Interviewer: How does a nanobody grip a surface where greasy side chains sit among charges of both signs? That is the problem posed by this largely helical site on a carboxymuconolactone decarboxylase family protein from the Terrabacteria group.

The target sequence is: MSDDRYGRGKERFLEVHDEKALATVESLGDLGRAIVEFAYGDVYSRPGLTLRDREIAAVAALVATGRSSQIPQHLRASLKAGLTPDELREIILQTATIAGFPPAMNAMSTLKTVLGPES

The starting nanobody is: QLQLVESGGGLVQAGGSMRLSCAASGTVKIQYMGWHRQAPGKQRELVARIIESYTLYDDSVKGRFTISRDNTKNTVYLQMNSLKVEDTAVYYCAALAKGSSGYRGEFNYWGQGTQVTVSS

Designer: Every gain, loss or tie I describe, like every structure, is computed rather than measured. At the start, the binder's CDR2 loop lies against target Leu79, Pro85 and Leu115, while CDR1 and CDR3 meet the polar stretch around target Thr84, Asp86 and Glu87. All mutations are in the binder, and each trial builds on the running best.

Interviewer: True or false: compared with the start, p.Leu56Asp, p.Lys98Ser and p.Tyr103Arg together change binding very little.

Designer: False; predicted binding deteriorates, so the start stays. Binder Leu56 rests against target Lys80, binder Lys98 forms a salt bridge with target Asp86, and binder Tyr103 grazes target Arg52. The variant has no reliable pose. Losing the bridge or bringing two arginines together could hurt, but the effects cannot be separated.

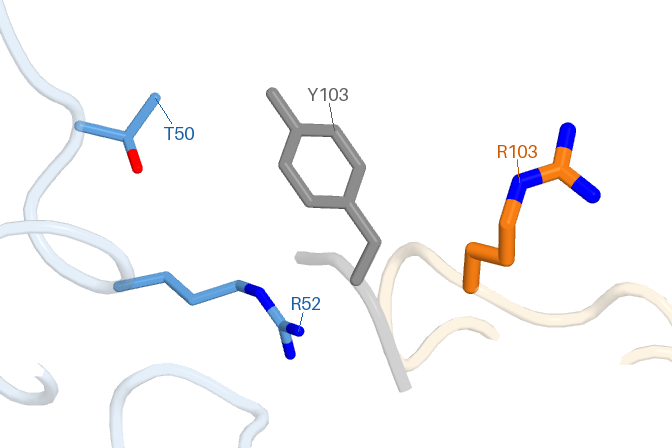
The p.Tyr103Arg mutation is overlaid on the earlier pose, with the old side chain gray, the new one orange, and target Thr50 and Arg52 blue. Dashes in these pictures mark polar contacts in a single prediction; the text follows the consensus of the predictions, so the two can differ.

Interviewer: Assuming a variant with p.Arg49Tyr, p.Glu52Lys and p.Arg104Lys were built, would it beat the running best?

Designer: Probably not; it is predicted to fall short. Beforehand, binder Arg49 hydrogen-bonds to the backbone of target Leu79, binder Glu52 pairs with target Arg89, and binder Arg104 brushes target Ala81. Afterward, the binder's placement is uncertain. I suspect the charge reversal facing target Arg89, though it is not tested alone.

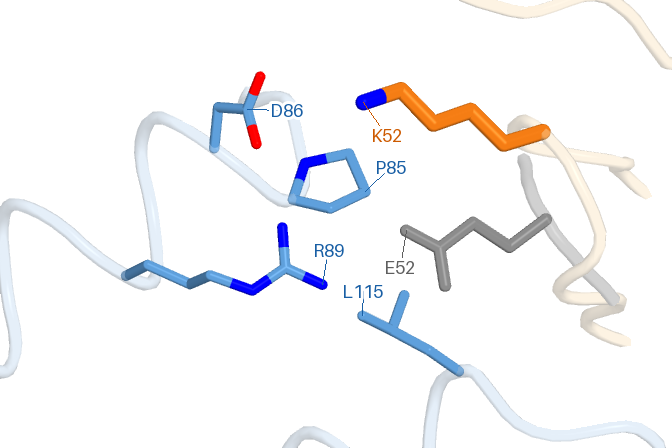
The p.Glu52Lys mutation appears with target Pro85, Asp86, Arg89 and Leu115.

Interviewer: True or false: p.Gln31Met, p.Arg49Asn and p.Tyr54Arg would cost the binder some binding.

Designer: True, the prediction is a loss. Binder Tyr54 lies against target Arg76, Leu79, Val114 and Leu115, a mostly hydrophobic patch that plausibly suits a ring better than another positive charge. Binder Gln31's contact with target Thr84 and Asp86 is also at stake, as is binder Arg49's hydrogen bond. No dependable pose shows what survives.

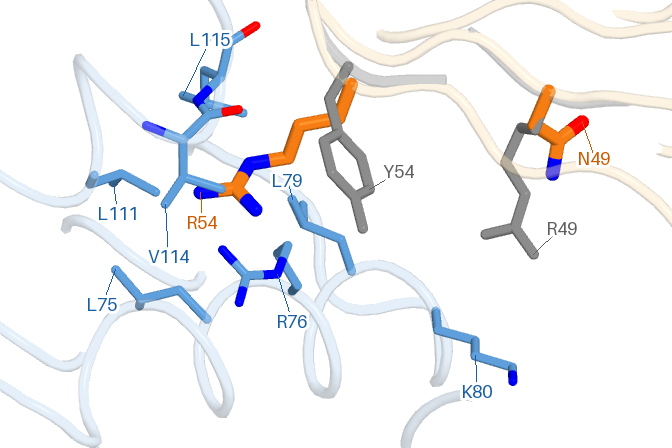
The p.Tyr54Arg and p.Arg49Asn mutations are overlaid on the earlier pose near target Arg76, Leu79, Lys80 and Leu115.

Interviewer: Is p.Gly102His something I'd regret ordering, binding-wise?

Designer: Probably; modelled binding gets worse. Binder Gly102 only skims target Gly82, Thr84 and Glu87, and the variant cannot be placed with confidence. Glycine takes little room and allows unusual backbone angles, so histidine may crowd the surface or distort the loop.

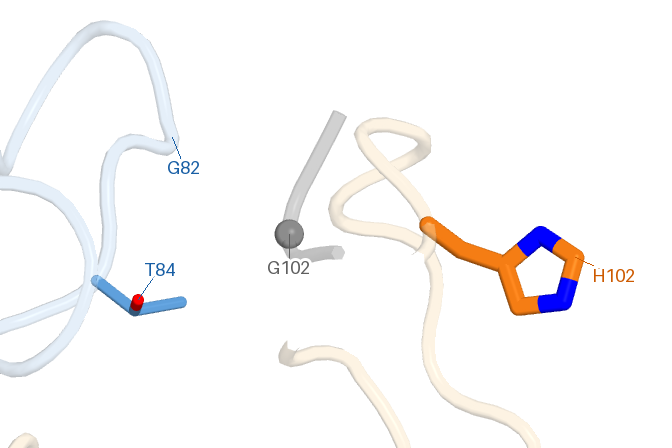
The p.Gly102His mutation is overlaid on the earlier pose beside target Gly82 and Thr84.

Interviewer: Tell me whether p.Ser53Trp raises, lowers or preserves binding.

Designer: It raises predicted binding and becomes the running best. Binder Ser53 makes a backbone-to-backbone hydrogen bond with target Leu115. Tryptophan keeps it and adds packing against target Gly116 and Pro117. A broad indole ring can cover a glycine and proline surface beyond serine's reach, which likely explains the gain.

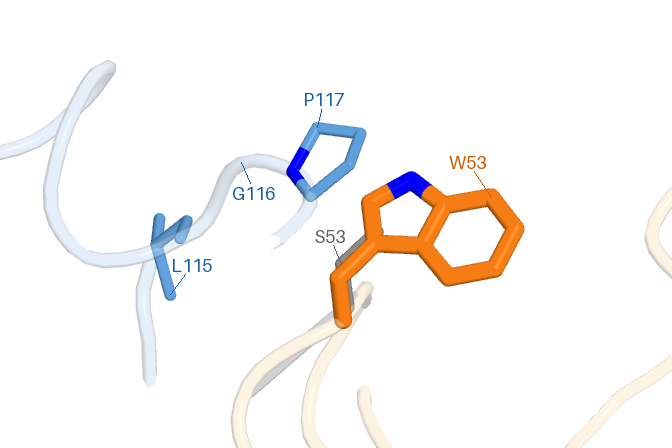
The p.Ser53Trp mutation appears with target Leu115, Gly116 and Pro117.

Interviewer: True or false: against this running best, p.Lys98Glu changes binding very little.

Designer: False; computed binding deteriorates sharply, and lysine stays. Binder Lys98 bridges to target Asp86, although it also sits near the like-charged target Arg89. With glutamate, no trustworthy pose emerges. My inference is that facing the aspartate with another acid costs much more than relieving repulsion from the arginine gains.

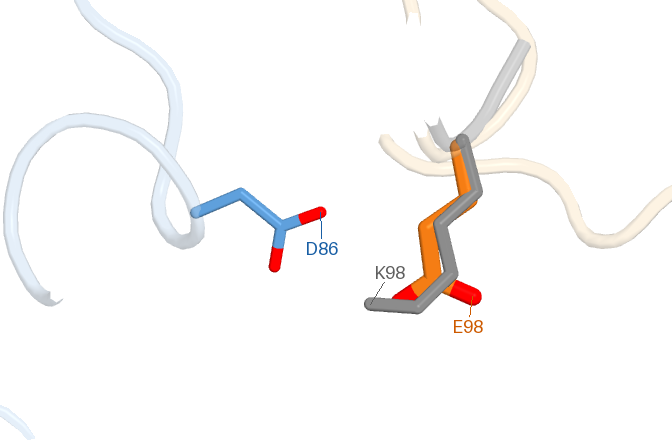
The p.Lys98Glu mutation is overlaid on the earlier pose beside target Asp86.

Interviewer: If the p.Leu56Ile variant were built, would it beat the running best?

Designer: Probably not; they are predicted to be about even, so leucine stays. Binder Leu56 leans on target Lys80, while isoleucine reaches target Leu79 too. Elsewhere, binder Gln31 loses a hydrogen bond to target Asp86. Either hydrophobic isomer seems to suit this spot.

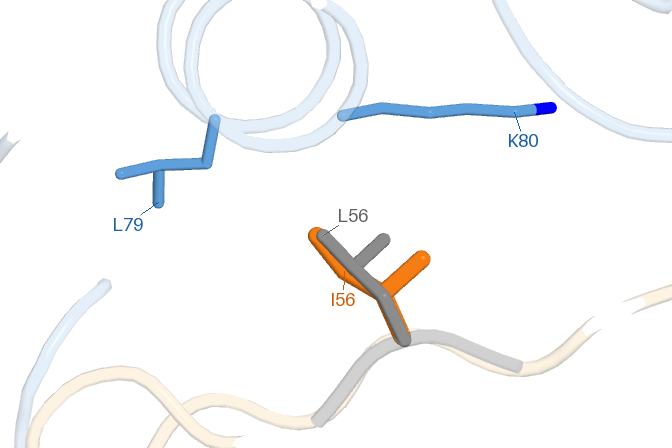
The p.Leu56Ile mutation appears with target Leu79 and Lys80.

Interviewer: True or false: p.Ser101Arg would cost some binding.

Designer: False; predicted binding is retained, though the mutation is not adopted here. In this background, neither serine nor arginine holds a lasting target contact, so the added charge has no steady partner. Binder Tyr54 gains packing against target Leu115, while binder Arg49 loses a hydrogen bond to the backbone of target Lys80.

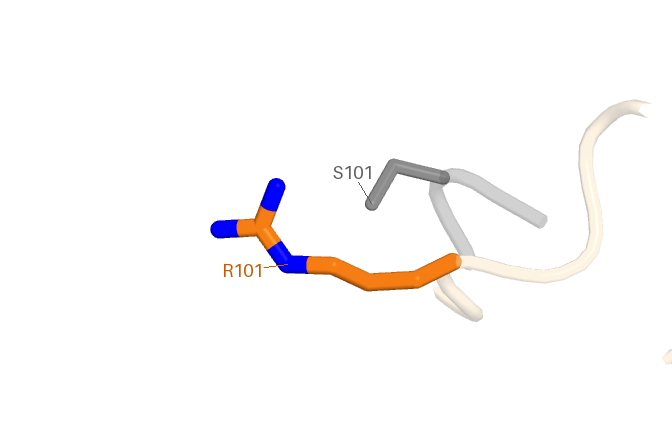
The p.Ser101Arg mutation appears with no target residue close enough to draw.

Interviewer: Would I regret ordering p.Gln31Asn, p.Tyr32Ser and p.Ile51Met together?

Designer: Probably; expected binding gets far worse. Binder Gln31 and Tyr32 both touch target Thr84, the glutamine also bonds to target Asp86, and binder Ile51 nestles against target Leu79 and Pro85. The variant lacks a credible pose. Two shortened side chains and a more flexible methionine could each loosen the fit.

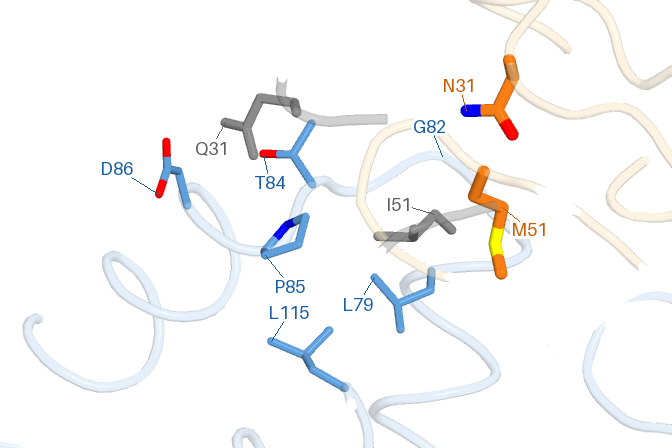
The p.Ile51Met and p.Gln31Asn mutations appear with target Leu79, Thr84, Pro85 and Asp86.

Interviewer: Do p.Ile51Ala, p.Gly99Leu and p.Arg104Leu together raise, lower or preserve binding?

Designer: They lower it greatly in the prediction, leaving no reliable pose. Alanine probably cannot fill binder Ile51's place against target Leu79 and Pro85. Binder Gly99 only grazes target Asp86, and binder Arg104 skims the area around target Ala81, but leucines there might still disturb CDR3. The running best stands.

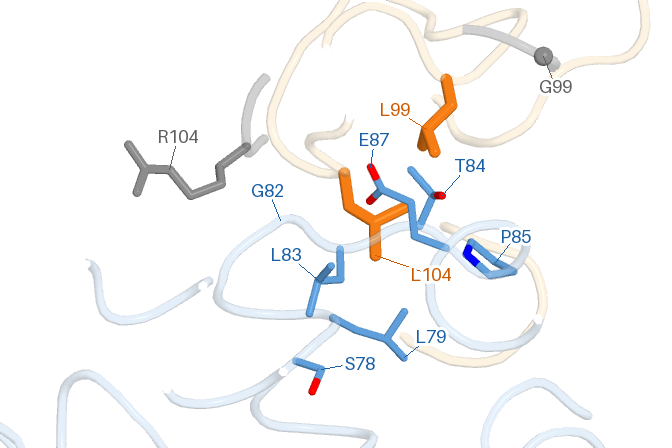
The p.Arg104Leu and p.Gly99Leu mutations are overlaid on the earlier pose near target Leu79, Gly82, Thr84 and Glu87.

Interviewer: True or false: p.Arg49Ser, p.Ser101Arg and p.Arg104Lys together change binding very little.

Designer: False; predicted binding improves greatly, and all three are carried forward. Binder Ser49 gives up arginine's hydrogen bonds to the backbone of target Leu79 and Lys80. Binder Arg101, replacing an unengaged serine, forms a salt bridge with target Glu87 despite the nearby target Arg52. Binder Lys104 turns a glancing contact with target Ala81 into packing and a backbone-to-backbone hydrogen bond.

Elsewhere, binder Gln31 moves its hydrogen bond from target Asp86 to Thr84, binder Tyr32 bonds to the backbone of target Gly82, and binder Gly102's backbone bonds to target Glu87. The loops appear to settle differently. Since p.Ser101Arg alone is neutral, the gain presumably needs at least one of its companions.

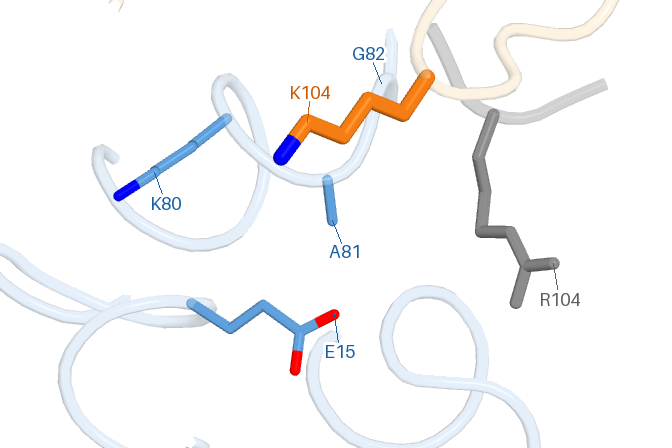
The p.Arg104Lys mutation appears with the old binder overlaid on the new pose, near target Glu15, Lys80, Ala81 and Gly82.

Interviewer: Assuming the p.Tyr103Asp variant were built, would it beat that design?

Designer: Probably not; they come out about even in the prediction, and tyrosine stays. Binder Tyr103 rests on target Arg52, which aspartate merely brushes. Binder Arg101 picks up packing against that arginine but loses its bridge to target Glu87. Neither the ring nor that bridge seems indispensable.

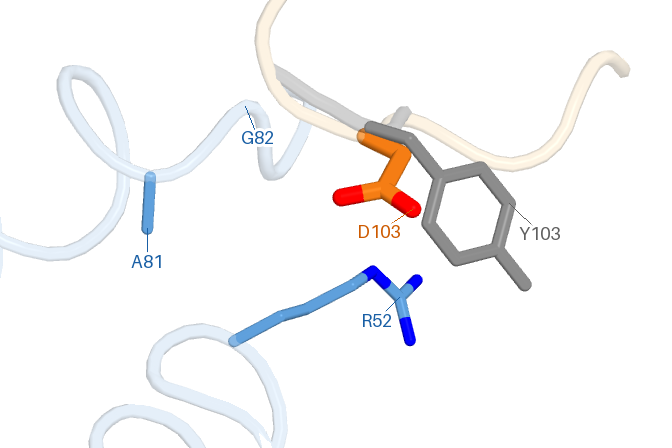
The p.Tyr103Asp mutation appears with target Arg52, Ala81 and Gly82.

Interviewer: True or false: p.Glu52Tyr would cost some binding.

Designer: True, modelled binding drops, so glutamate stays. Binder Glu52 forms a salt bridge with target Arg89 and touches target Leu115. Tyrosine hydrogen-bonds to that arginine and contacts target Pro85, Leu115 and Glu118, while binder Trp53 gains a bond to the backbone of target Pro117. The extra contacts apparently cannot replace the charge pair, which fits the earlier trial with lysine here.

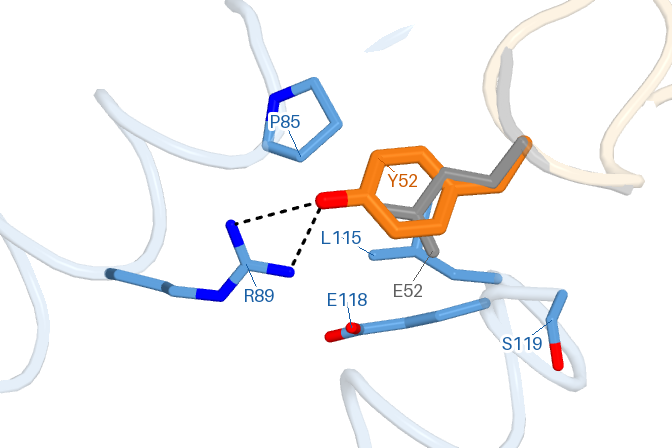
The p.Glu52Tyr mutation appears with target Pro85, Arg89, Leu115 and Glu118.

Interviewer: Is the combination of p.Tyr54Arg, p.Arg101Lys and p.Tyr103Phe one I'd regret?

Designer: Probably; predicted binding gets much worse, with no convincing pose. Lysine keeps the charge that binder Arg101 offers target Glu87, and phenylalanine keeps the ring that binder Tyr103 offers target Arg52. Suspicion therefore falls on replacing binder Tyr54 beside target Arg76 and Leu79. Both trials with that mutation lose, though neither isolates it.

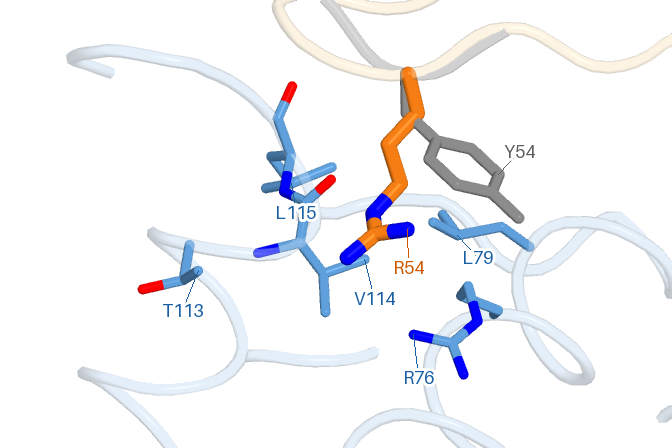
The p.Tyr54Arg mutation is overlaid on the earlier pose near target Arg76, Leu79, Val114 and Leu115.

Interviewer: Say whether p.Leu56Asp, p.Ser100Pro and p.Lys104Val together raise, lower or preserve binding.

Designer: They lower computed binding steeply, and none is kept. Binder Leu56 lies along target Lys80, binder Ser100 grazes target Thr84, and binder Lys104 holds target Ala81. The new arrangement is uncertain. Aspartate removes hydrophobic surface, while proline and branched valine could reshape the CDR3 backbone.

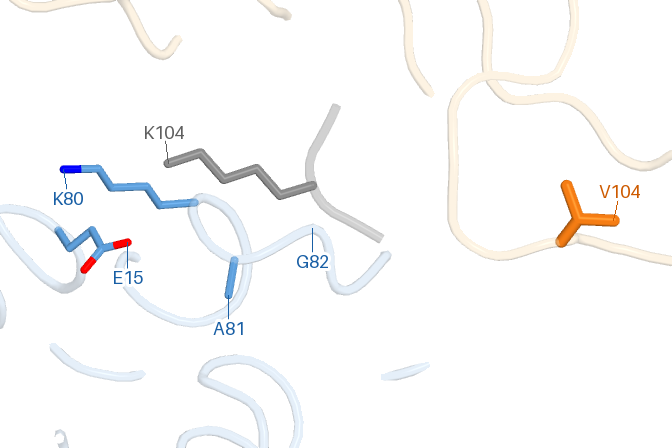
The p.Lys104Val mutation is overlaid on the earlier pose near target Glu15, Lys80, Ala81 and Gly82.

Interviewer: True or false: p.Gln31His changes binding very little.

Designer: False; predicted binding deteriorates severely, so glutamine stays. Binder Gln31 both touches and hydrogen-bonds to target Thr84, whereas the variant finds no dependable pose. Histidine can form hydrogen bonds too, but its rigid ring may not match glutamine's reach and geometry.

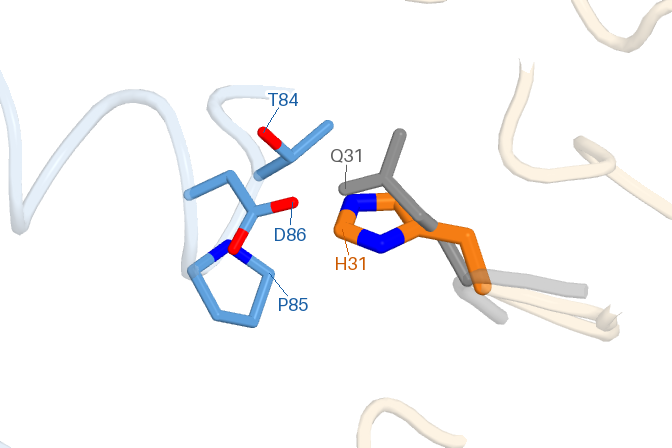
The p.Gln31His mutation is overlaid on the earlier pose near target Thr84, Pro85 and Asp86.

Interviewer: If the p.Tyr32Ile variant were built, would it beat the running best?

Designer: Most likely, yes; predicted binding improves, and the mutation is kept. Binder Tyr32 hydrogen-bonds to the backbone of target Gly82 and presses against target Thr84, while isoleucine only brushes that threonine. The contacts do not explain this gain.

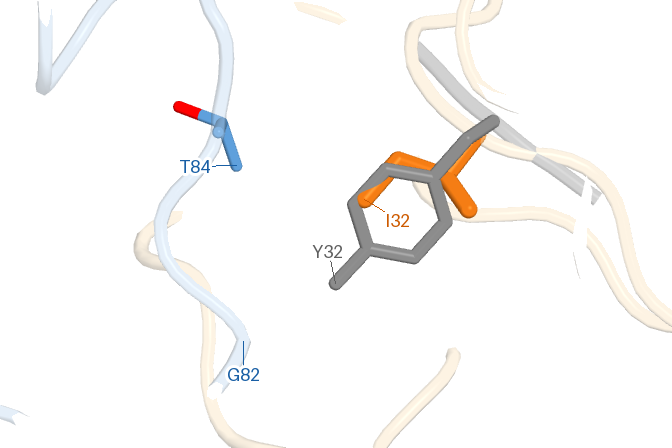
The p.Tyr32Ile mutation appears with target Gly82 and Thr84.

Interviewer: Which design is best overall?

Designer: The one carrying p.Tyr32Ile, p.Arg49Ser, p.Ser53Trp, p.Ser101Arg and p.Arg104Lys. It is predicted to bind far better than the start, with a confidently modelled interface.

Its sequence is: QLQLVESGGGLVQAGGSMRLSCAASGTVKIQIMGWHRQAPGKQRELVASIIEWYTLYDDSVKGRFTISRDNTKNTVYLQMNSLKVEDTAVYYCAALAKGSRGYKGEFNYWGQGTQVTVSS

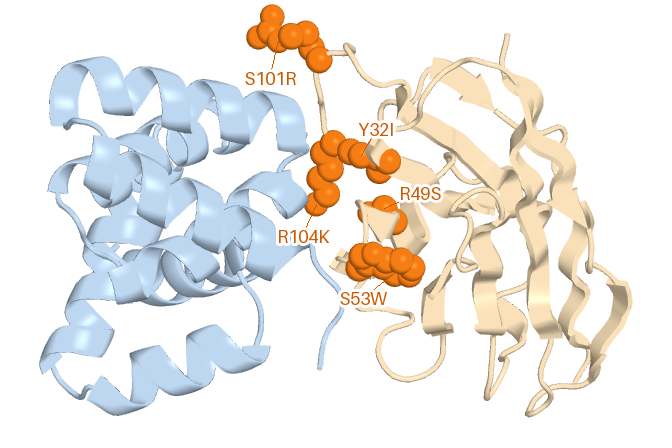
The whole final complex shows the target in pale blue and the binder in pale orange, with side chains that differ from the start as orange spheres.

Interviewer: So what does this target want from a binder?

Designer: The predictions favor a largely hydrophobic CDR2. Binder Ile51 covers target Leu79 and Pro85, binder Trp53 covers target Gly116 and Pro117, and binder Tyr54 fills the patch around target Val114 and Leu115. Leucine or isoleucine serves at binder position 56.

Around that core, they favor matched polar partners: binder Glu52 for target Arg89, binder Lys98 for target Asp86, and binder Gln31 for target Thr84. Binder Ser49, Arg101 and Lys104 are favored as a set, alongside a compact Gly102 whose backbone bonds to target Arg52 and Glu87. Isoleucine is preferred to tyrosine at binder position 32, while position 103 tolerates tyrosine or aspartate.

On the binder, the predictions argue against removing the acid at 52, reversing the charge at 98, or putting histidine at 31 or 102. Less certainly, because the evidence comes from combined mutations, they also disfavor alanine or methionine at 51, arginine at 54 and aspartate at 56.